User: The target is a Mor transcription activator family protein from Helicobacter: MNNEDLFAYFYAKIKESTDIKDILKEFGGGLIYIPSYKSTKRDEDIREDYKNLLSQKKNRREIMLLLSNKYNLSQQRLYAITEDVRNPSLFGGENG

The starting design is a 77-residue minibinder: SEDERELATAWRDLIAVSAAAMNGEPTLDEKAAIYRDSLSTLIRLNPDARGWEATVTPIRGDKPEDNVIILEFRRKQ

Modelled complex:
Amino acid sequence: MNNEDLFAYFYAKIKESTDIKDILKEFGGGLIYIPSYKSTKRDEDIREDYKNLLSQKKNRREIMLLLSNKYNLSQQRLYAITEDVRNPSLFGGENG
Amino acid sequence: SEDERELATAWRDLIAVSAAAMNGEPTLDEKAAIYRDSLSTLIRLNPDARGWEATVTPIRGDKPEDNVIILEFRRKQ
Repeated sequence: MNNEDLFAYFYAKIKESTDIKDILKEFGGGLIYIPSYKSTKRDEDIREDYKNLLSQKKNRREIMLLLSNKYNLSQQRLYAITEDVRNPSLFGGENG
Repeated sequence: SEDERELATAWRDLIAVSAAAMNGEPTLDEKAAIYRDSLSTLIRLNPDARGWEATVTPIRGDKPEDNVIILEFRRKQ
């Protein structure tokens, strides 16, 4: 389970719990990382930035370098995140 | 009772700060303070939680989006 999944699970559990002991016992002994960005919101911001930079006539390689610097993500990750706005005809297919 | 009101407030604050963190909202220091206050209250006012402690560690990154708060729940010996 990655850090984002663990935090989402923690959030779901505190919403349904009435007793803090249950939270302590379930998550005790581990670390929960509370993010600054939700990855869905981060990804939405990345997609919007890509569209804006493309409208400024920047090429794809230049855009990915700018986004990699701004969001501290690899270009491989950025290509995965922006696939649906780069190739809308592939939107219905899940990219592996 | 006063304890019930305090518990309800602490639960509300814990849930609210976690929901806000999912949207990237409060500052690092504000999130850490809310986690500390809510968790310490929930633990203090629950007799069954007496042997536990919660540690809240804010870590400041190079950019605001790299900030993270680490929660650790640990049973005292």

Where do they meet?

Advisor: The binder's first helix lies against target F7, Y11, I14 and K15 and the loop that follows. Its second helix, the next loop and its first strand cover target I20, K21 and L24. Its second strand pairs with the target strand I32 to I34 through backbone hydrogen bonds. All structures and changes in binding described here are predictions, not measurements.

User: Binder A49, in a loop, only grazes target I20 and L24. What does A49F do?

Advisor: It is predicted to be damaging, so the starting sequence remains the working design. F49 rests against target K21 and L24, but binder D48 loses target K21 and binder W52 loses target K25. The rigid ring may gain its contacts at its neighbors' expense.

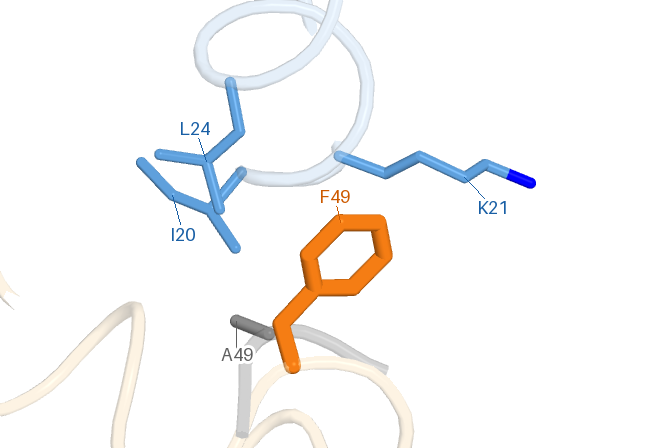
A49F beside target I20, K21 and L24, with the old side chain gray, the new one orange and target residues blue. Here and below, any dashes link polar atoms that lie close in one sampled model; the text goes by what most predictions agree on, which may be fewer bonds.

User: What about L42N/L71N? Binder L42, in the second helix, touches target I20. Binder L71, in the second strand, contacts target F10 and I34 and pairs its backbone with I32.

Advisor: This mutant is predicted to destabilize the complex greatly and is dropped. It has no reliable modelled placement. Polar amides probably suit these greasy surfaces poorly, though the two effects cannot be separated.

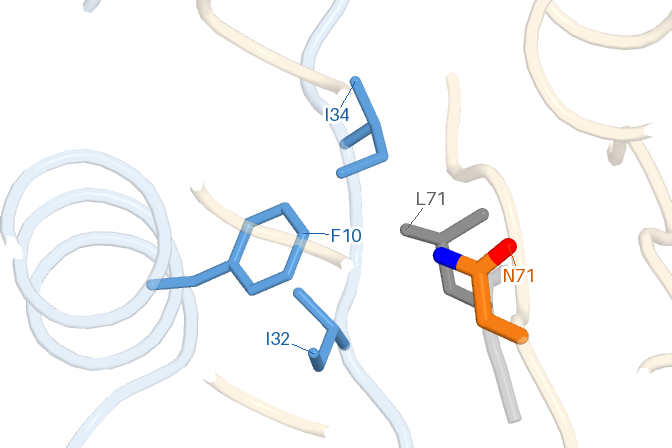
L71N, laid onto the earlier pose, with target F10, I32 and I34.

User: And M22Q/L71Y? It changes the same strand leucine, plus binder M22, which lies against target F7 and Y11 from the first helix.

Advisor: The pair is predicted to be damaging and is not kept. Its position on the target is uncertain. Glutamine may cover the aromatic rings less well, or tyrosine may be too large for the leucine's space.

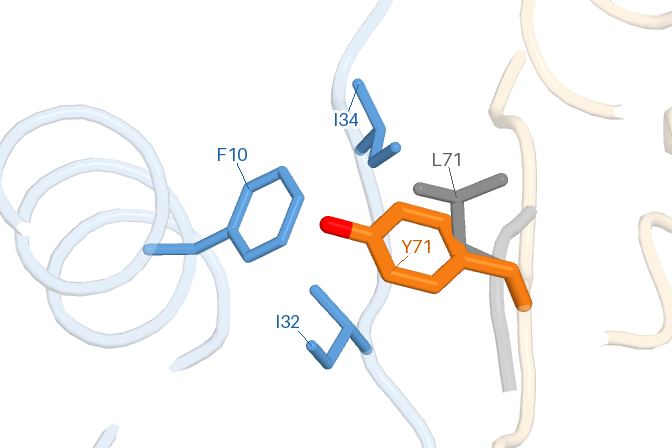
L71Y with target F10, I32 and I34.

User: Binder R12, in the first helix, and G51, in a loop, have no lasting target contact. How does R12A/G51P fare?

Advisor: It is predicted to be advantageous and becomes the working design. Neither new residue holds onto the target, so contacts do not explain the gain. Alanine favors helices and proline restricts loops, so either might steady the binder's fold.

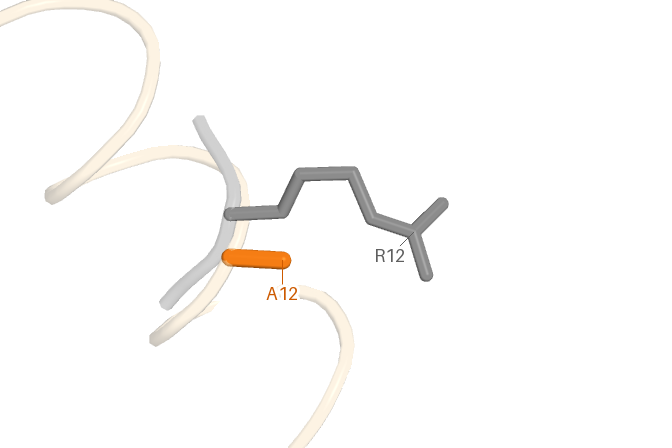
R12A, with no target residue near enough to draw.

User: Binder L39, in the second helix, just brushes target I20. What happens with L39W?

Advisor: Strong destabilization of the complex is predicted, and leucine stays. The tryptophan reaches target F10, I20 and I23, but binder W11 loses target S17 and D19, and binder I15 loses target I14. Despite some gains elsewhere, its bulk seems to push the first helix out of place.

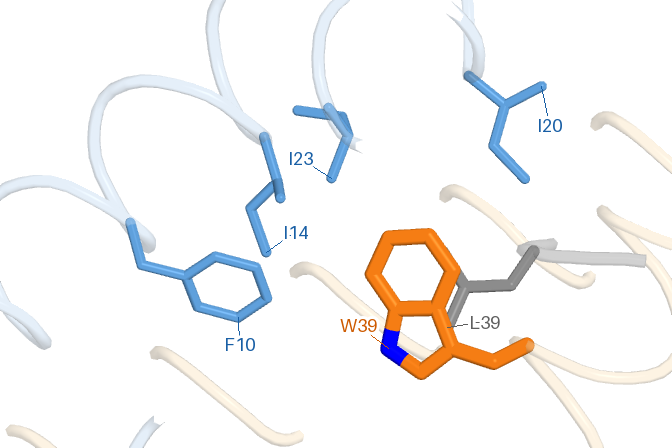
L39W among target F10, I14, I20 and I23.

User: What about L14V, where the binder's first helix meets target I14?

Advisor: It is predicted to be damaging and is set aside. Valine hardly reaches target I14. It is shorter than leucine and less comfortable in a helix, so hydrophobic character alone is probably not enough here.

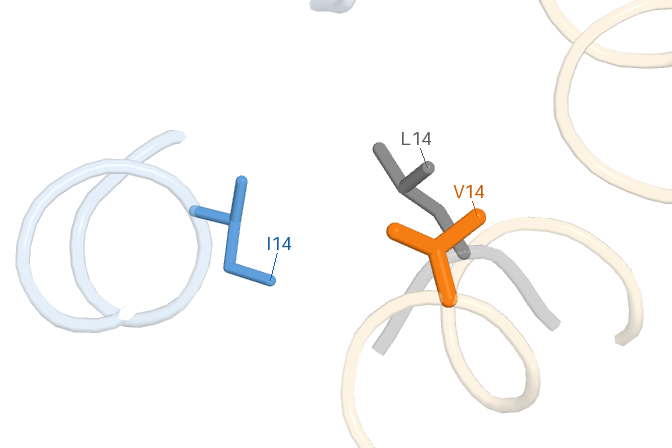
L14V next to target I14.

User: Binder loop residue N46 hydrogen-bonds to target D19 and touches I20, while binder A49 skims target I20, K21 and L24. What does N46S/A49M do?

Advisor: It is predicted to be tolerated, with no clear gain, so the working design stands. Serine loses the hydrogen bond, while methionine settles against target K21 and L24. Binder D48 and K31 also lose target contacts. The flexible methionine's packing may offset these losses.

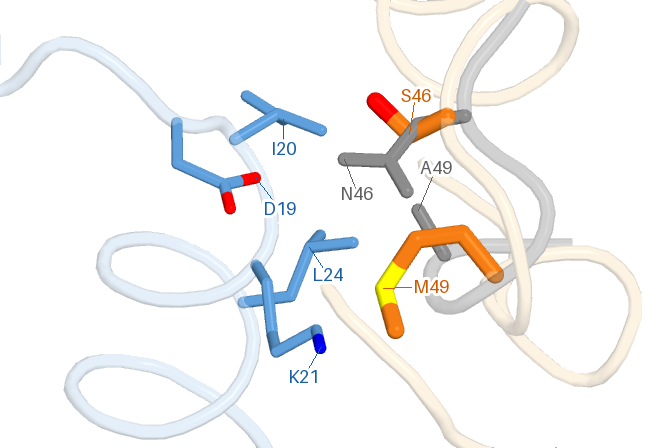
N46S/A49M with target D19, I20, K21 and L24, the old binder laid onto the new pose.

User: What if the binder leucine against target I20 changes alone, as L42K?

Advisor: That is predicted to be severely damaging, and L42 is retained. No dependable arrangement of the complex emerges. A likely cause is the cost of taking a charged group out of water and placing it by an isoleucine, which cannot compensate.

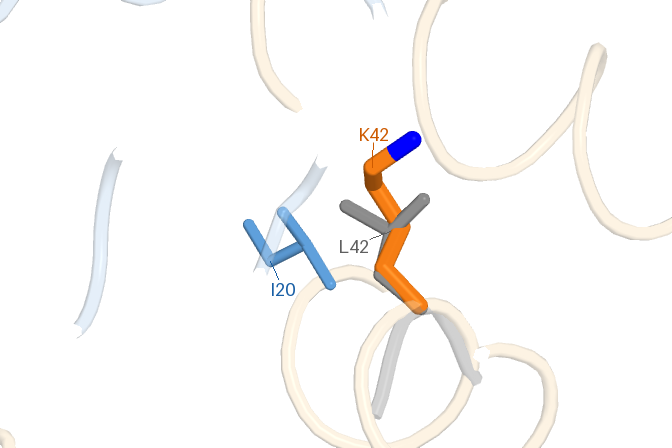
L42K, laid onto the earlier pose, beside target I20.

User: And L14R/I70V? Binder L14 touches target I14, and binder I70, in the second strand, touches target L31 and Y33.

Advisor: Together they are predicted to destabilize the complex sharply, so neither is kept. The new contacts cannot be trusted. Arginine brings charge to a hydrophobic contact and valine shortens another, and either could be responsible.

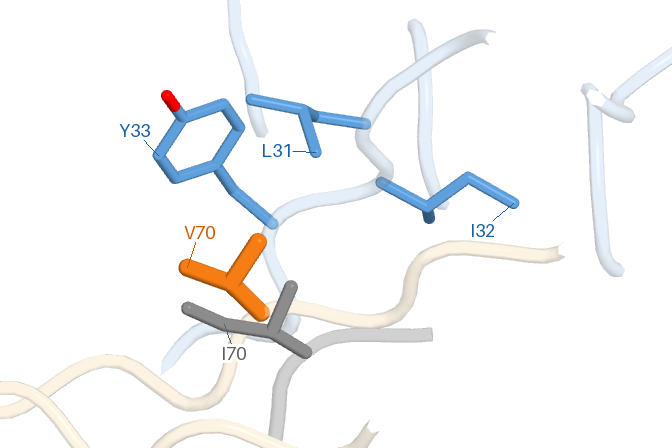
I70V with target L31, I32 and Y33.

User: Binder A32, in the second helix, has no steady target partner, and E72, in the second strand, leans on target L31. What about A32S/E72D?

Advisor: This pair is predicted to stabilize the complex and joins the working design. S32 still has no partner, and D72 still leans on target L31. The contacts reveal neither the reason nor which mutation matters.

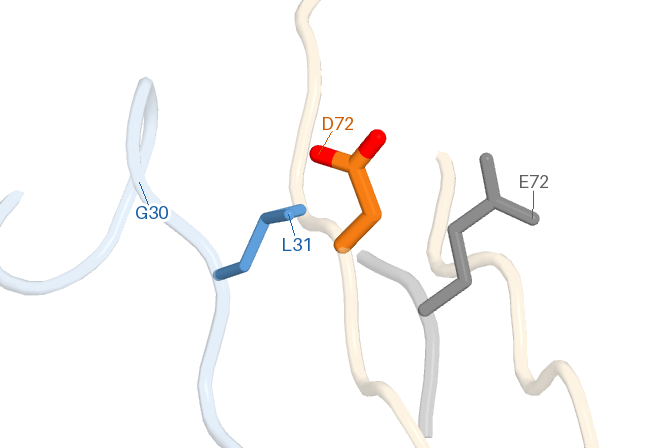
E72D beside target G30 and L31.

User: Binder W52, in the first strand, covers target L24, K25 and G28. How does W52H do?

Advisor: It is predicted to be highly damaging, so tryptophan stays. The mutant cannot be placed with confidence. Histidine's smaller, more polar ring probably cannot replace the broad surface that tryptophan lays over the end of this target helix.

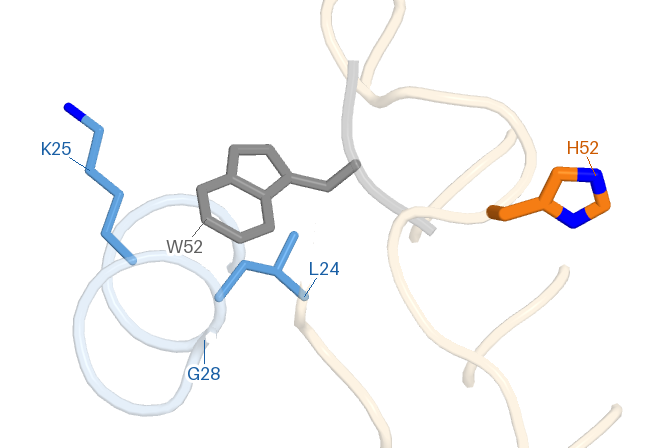
W52H, laid onto the earlier pose, with target L24, K25 and G28.

User: What about L42F/A49S? In the working design, binder L42 touches target I20 and binder A49 touches target K21.

Advisor: The prediction is a large destabilization, and the mutant is discarded. Its binding geometry is unresolved. Phenylalanine is hydrophobic but may have an unsuitable shape for this spot, although serine could also contribute.

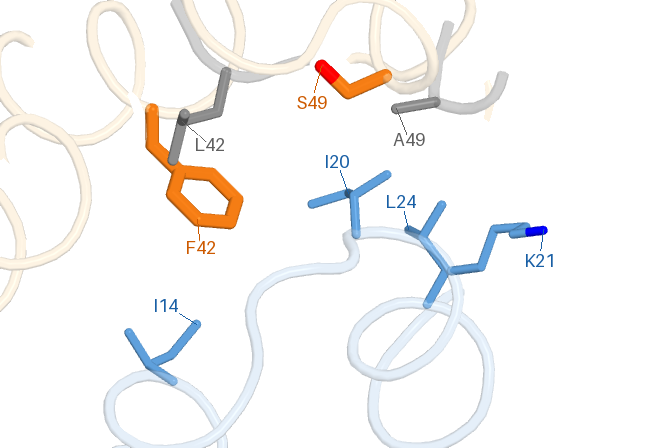
L42F/A49S with target I14, I20, K21 and L24.

User: Binder K63, in a loop, contacts target N72, outside the main site. What does K63L do?

Advisor: It is predicted to be very damaging and is not carried forward. No convincing pose is found, and one peripheral contact hardly explains so large an effect. The loop may need a polar residue there.

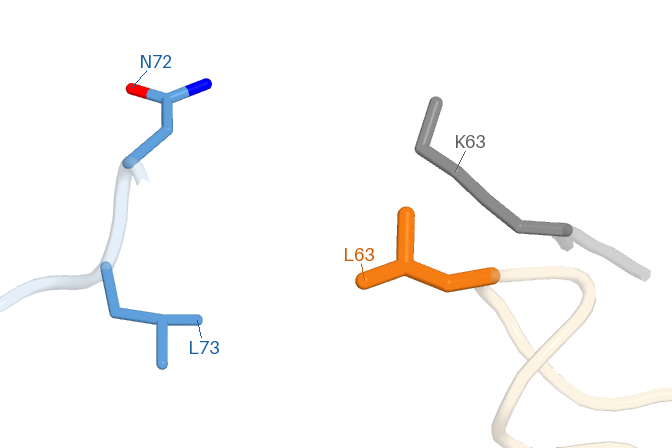
K63L near target N72 and L73.

User: And P26G, in the loop between the binder's helices, where proline makes no persistent target contact?

Advisor: Glycine is predicted to be advantageous and enters the working design. It makes no persistent contact either, so any explanation is indirect. A more flexible turn might let the helices settle better on the target.

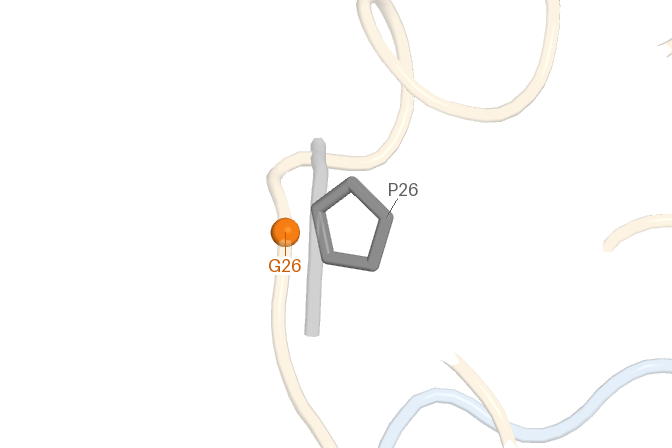
P26G, with no target residue within drawing range.

User: In the binder's first helix, S18 touches target F7 and Y11, and A19 touches Y11. What happens with S18D/A19V?

Advisor: The pair is predicted to be neutral, leaving the working design unchanged. Both positions keep their partners and D18 adds target F10, but binder I15 loses target K15 and binder A21 loses target F7. The gains and losses may cancel.

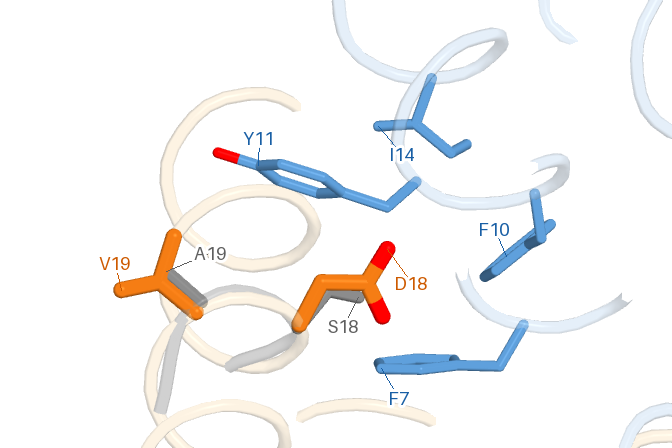
S18D/A19V with target F7, F10, Y11 and I14, the old binder laid onto the new pose.

User: What about I15Y/N67Q? Binder I15, in the first helix, meets target I14 and K15, and binder loop residue N67 makes two hydrogen bonds to target S36 through its backbone.

Advisor: This mutant is predicted to destabilize the complex and is left behind. Tyrosine adds target Y11, but Q67 keeps only one bond to target S36, and binder S18 and W52 lose target F7 and K25 respectively. Crowding at the helix or a loosened loop could account for it.

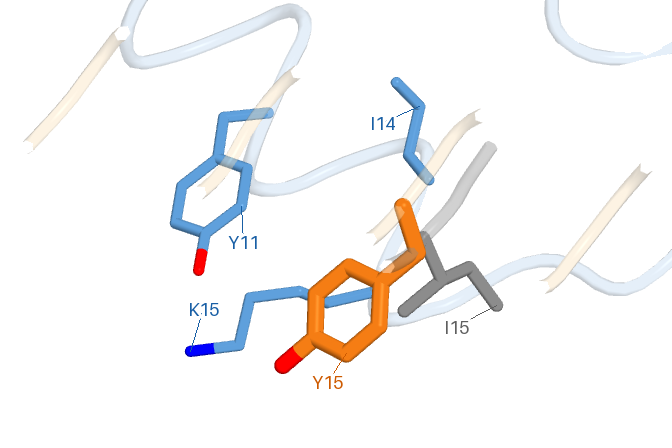
I15Y with target Y11, I14 and K15.

User: Binder A21, in the first helix, touches target F7. Binder I69, in the second strand, packs against target I34 and pairs with its backbone. How does A21Q/I69V fare?

Advisor: It is predicted to be strongly damaging, so both residues stay as they were. Glutamine leaves target F7 for I34 and P35 and hydrogen-bonds to the I34 backbone. Valine keeps the strand pairing but loses the packing, and binder N67 loses a bond to target S36. The longer glutamine may intrude where the strands meet.

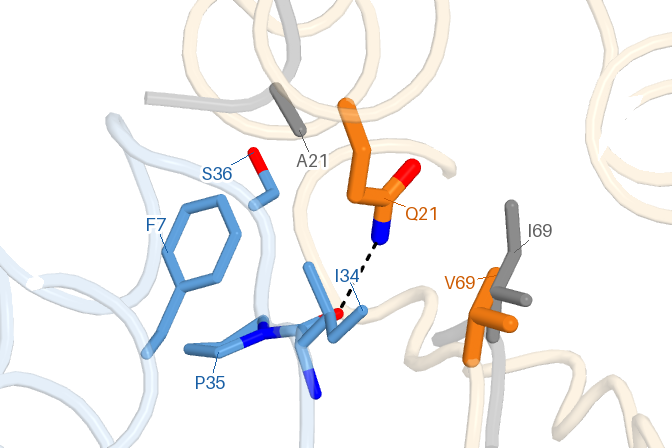
A21Q/I69V with target F7, I34, P35 and S36.

User: And D66S/I69V, which combines that same change beside target I34 with one at a binder loop residue lacking steady target contact?

Advisor: This combination is predicted to be tolerated, without a gain that would carry it forward. S66 stays free of the target, and V69 keeps both its pairing and its packing with target I34. Valine can apparently fit, which points to A21Q as the likelier problem in the previous mutant.

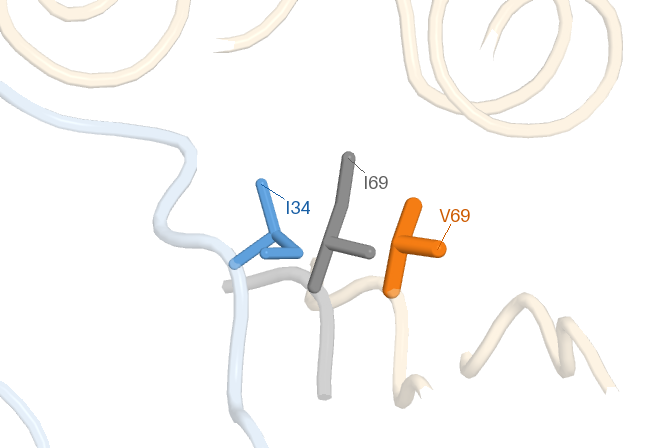
I69V beside target I34.

User: Which design comes out best overall?

Advisor: The one carrying R12A/P26G/A32S/G51P/E72D, which is predicted to bind far better than the start, with a confidently modelled interface: SEDERELATAWADLIAVSAAAMNGEGTLDEKSAIYRDSLSTLIRLNPDARPWEATVTPIRGDKPEDNVIILDFRRKQ

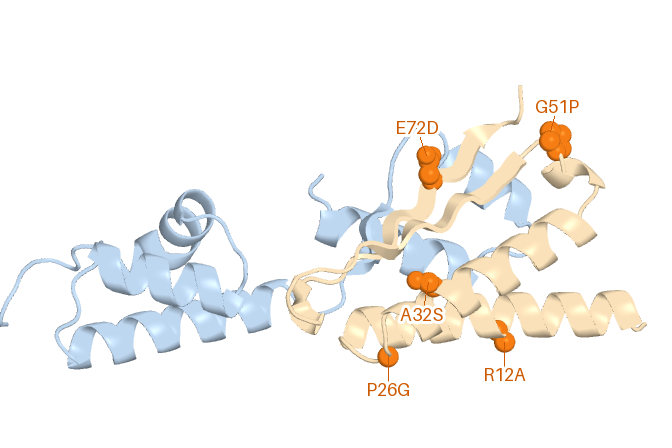
The final complex, with the target pale blue, the binder pale orange and side chains that differ from the start as orange spheres.

User: What does this target want from a binder?

Advisor: The predictions favor a closely fitted hydrophobic face beside a paired strand. On the binder's first helix, that means W11 across target I14 to I20, L14 and I15 against target I14, a small residue at 21, and M22 over target F7 and Y11. They favor leucine at binder 42 against target I20, and the broad ring of binder W52 over target L24. Binder I69, L71 and F73 supply backbone hydrogen bonds while covering target F10, L24, F27, I32 and I34 with nonpolar side chains.

The predictions disfavor charge at binder 42, smaller side chains at 14 and 52, large rings at 39 and 49, and leucine at 63. Extra contacts often come at the cost of existing ones. The favored mutations leave the hydrophobic face intact and lie at its edge or away from the target, where they may help the binder present it.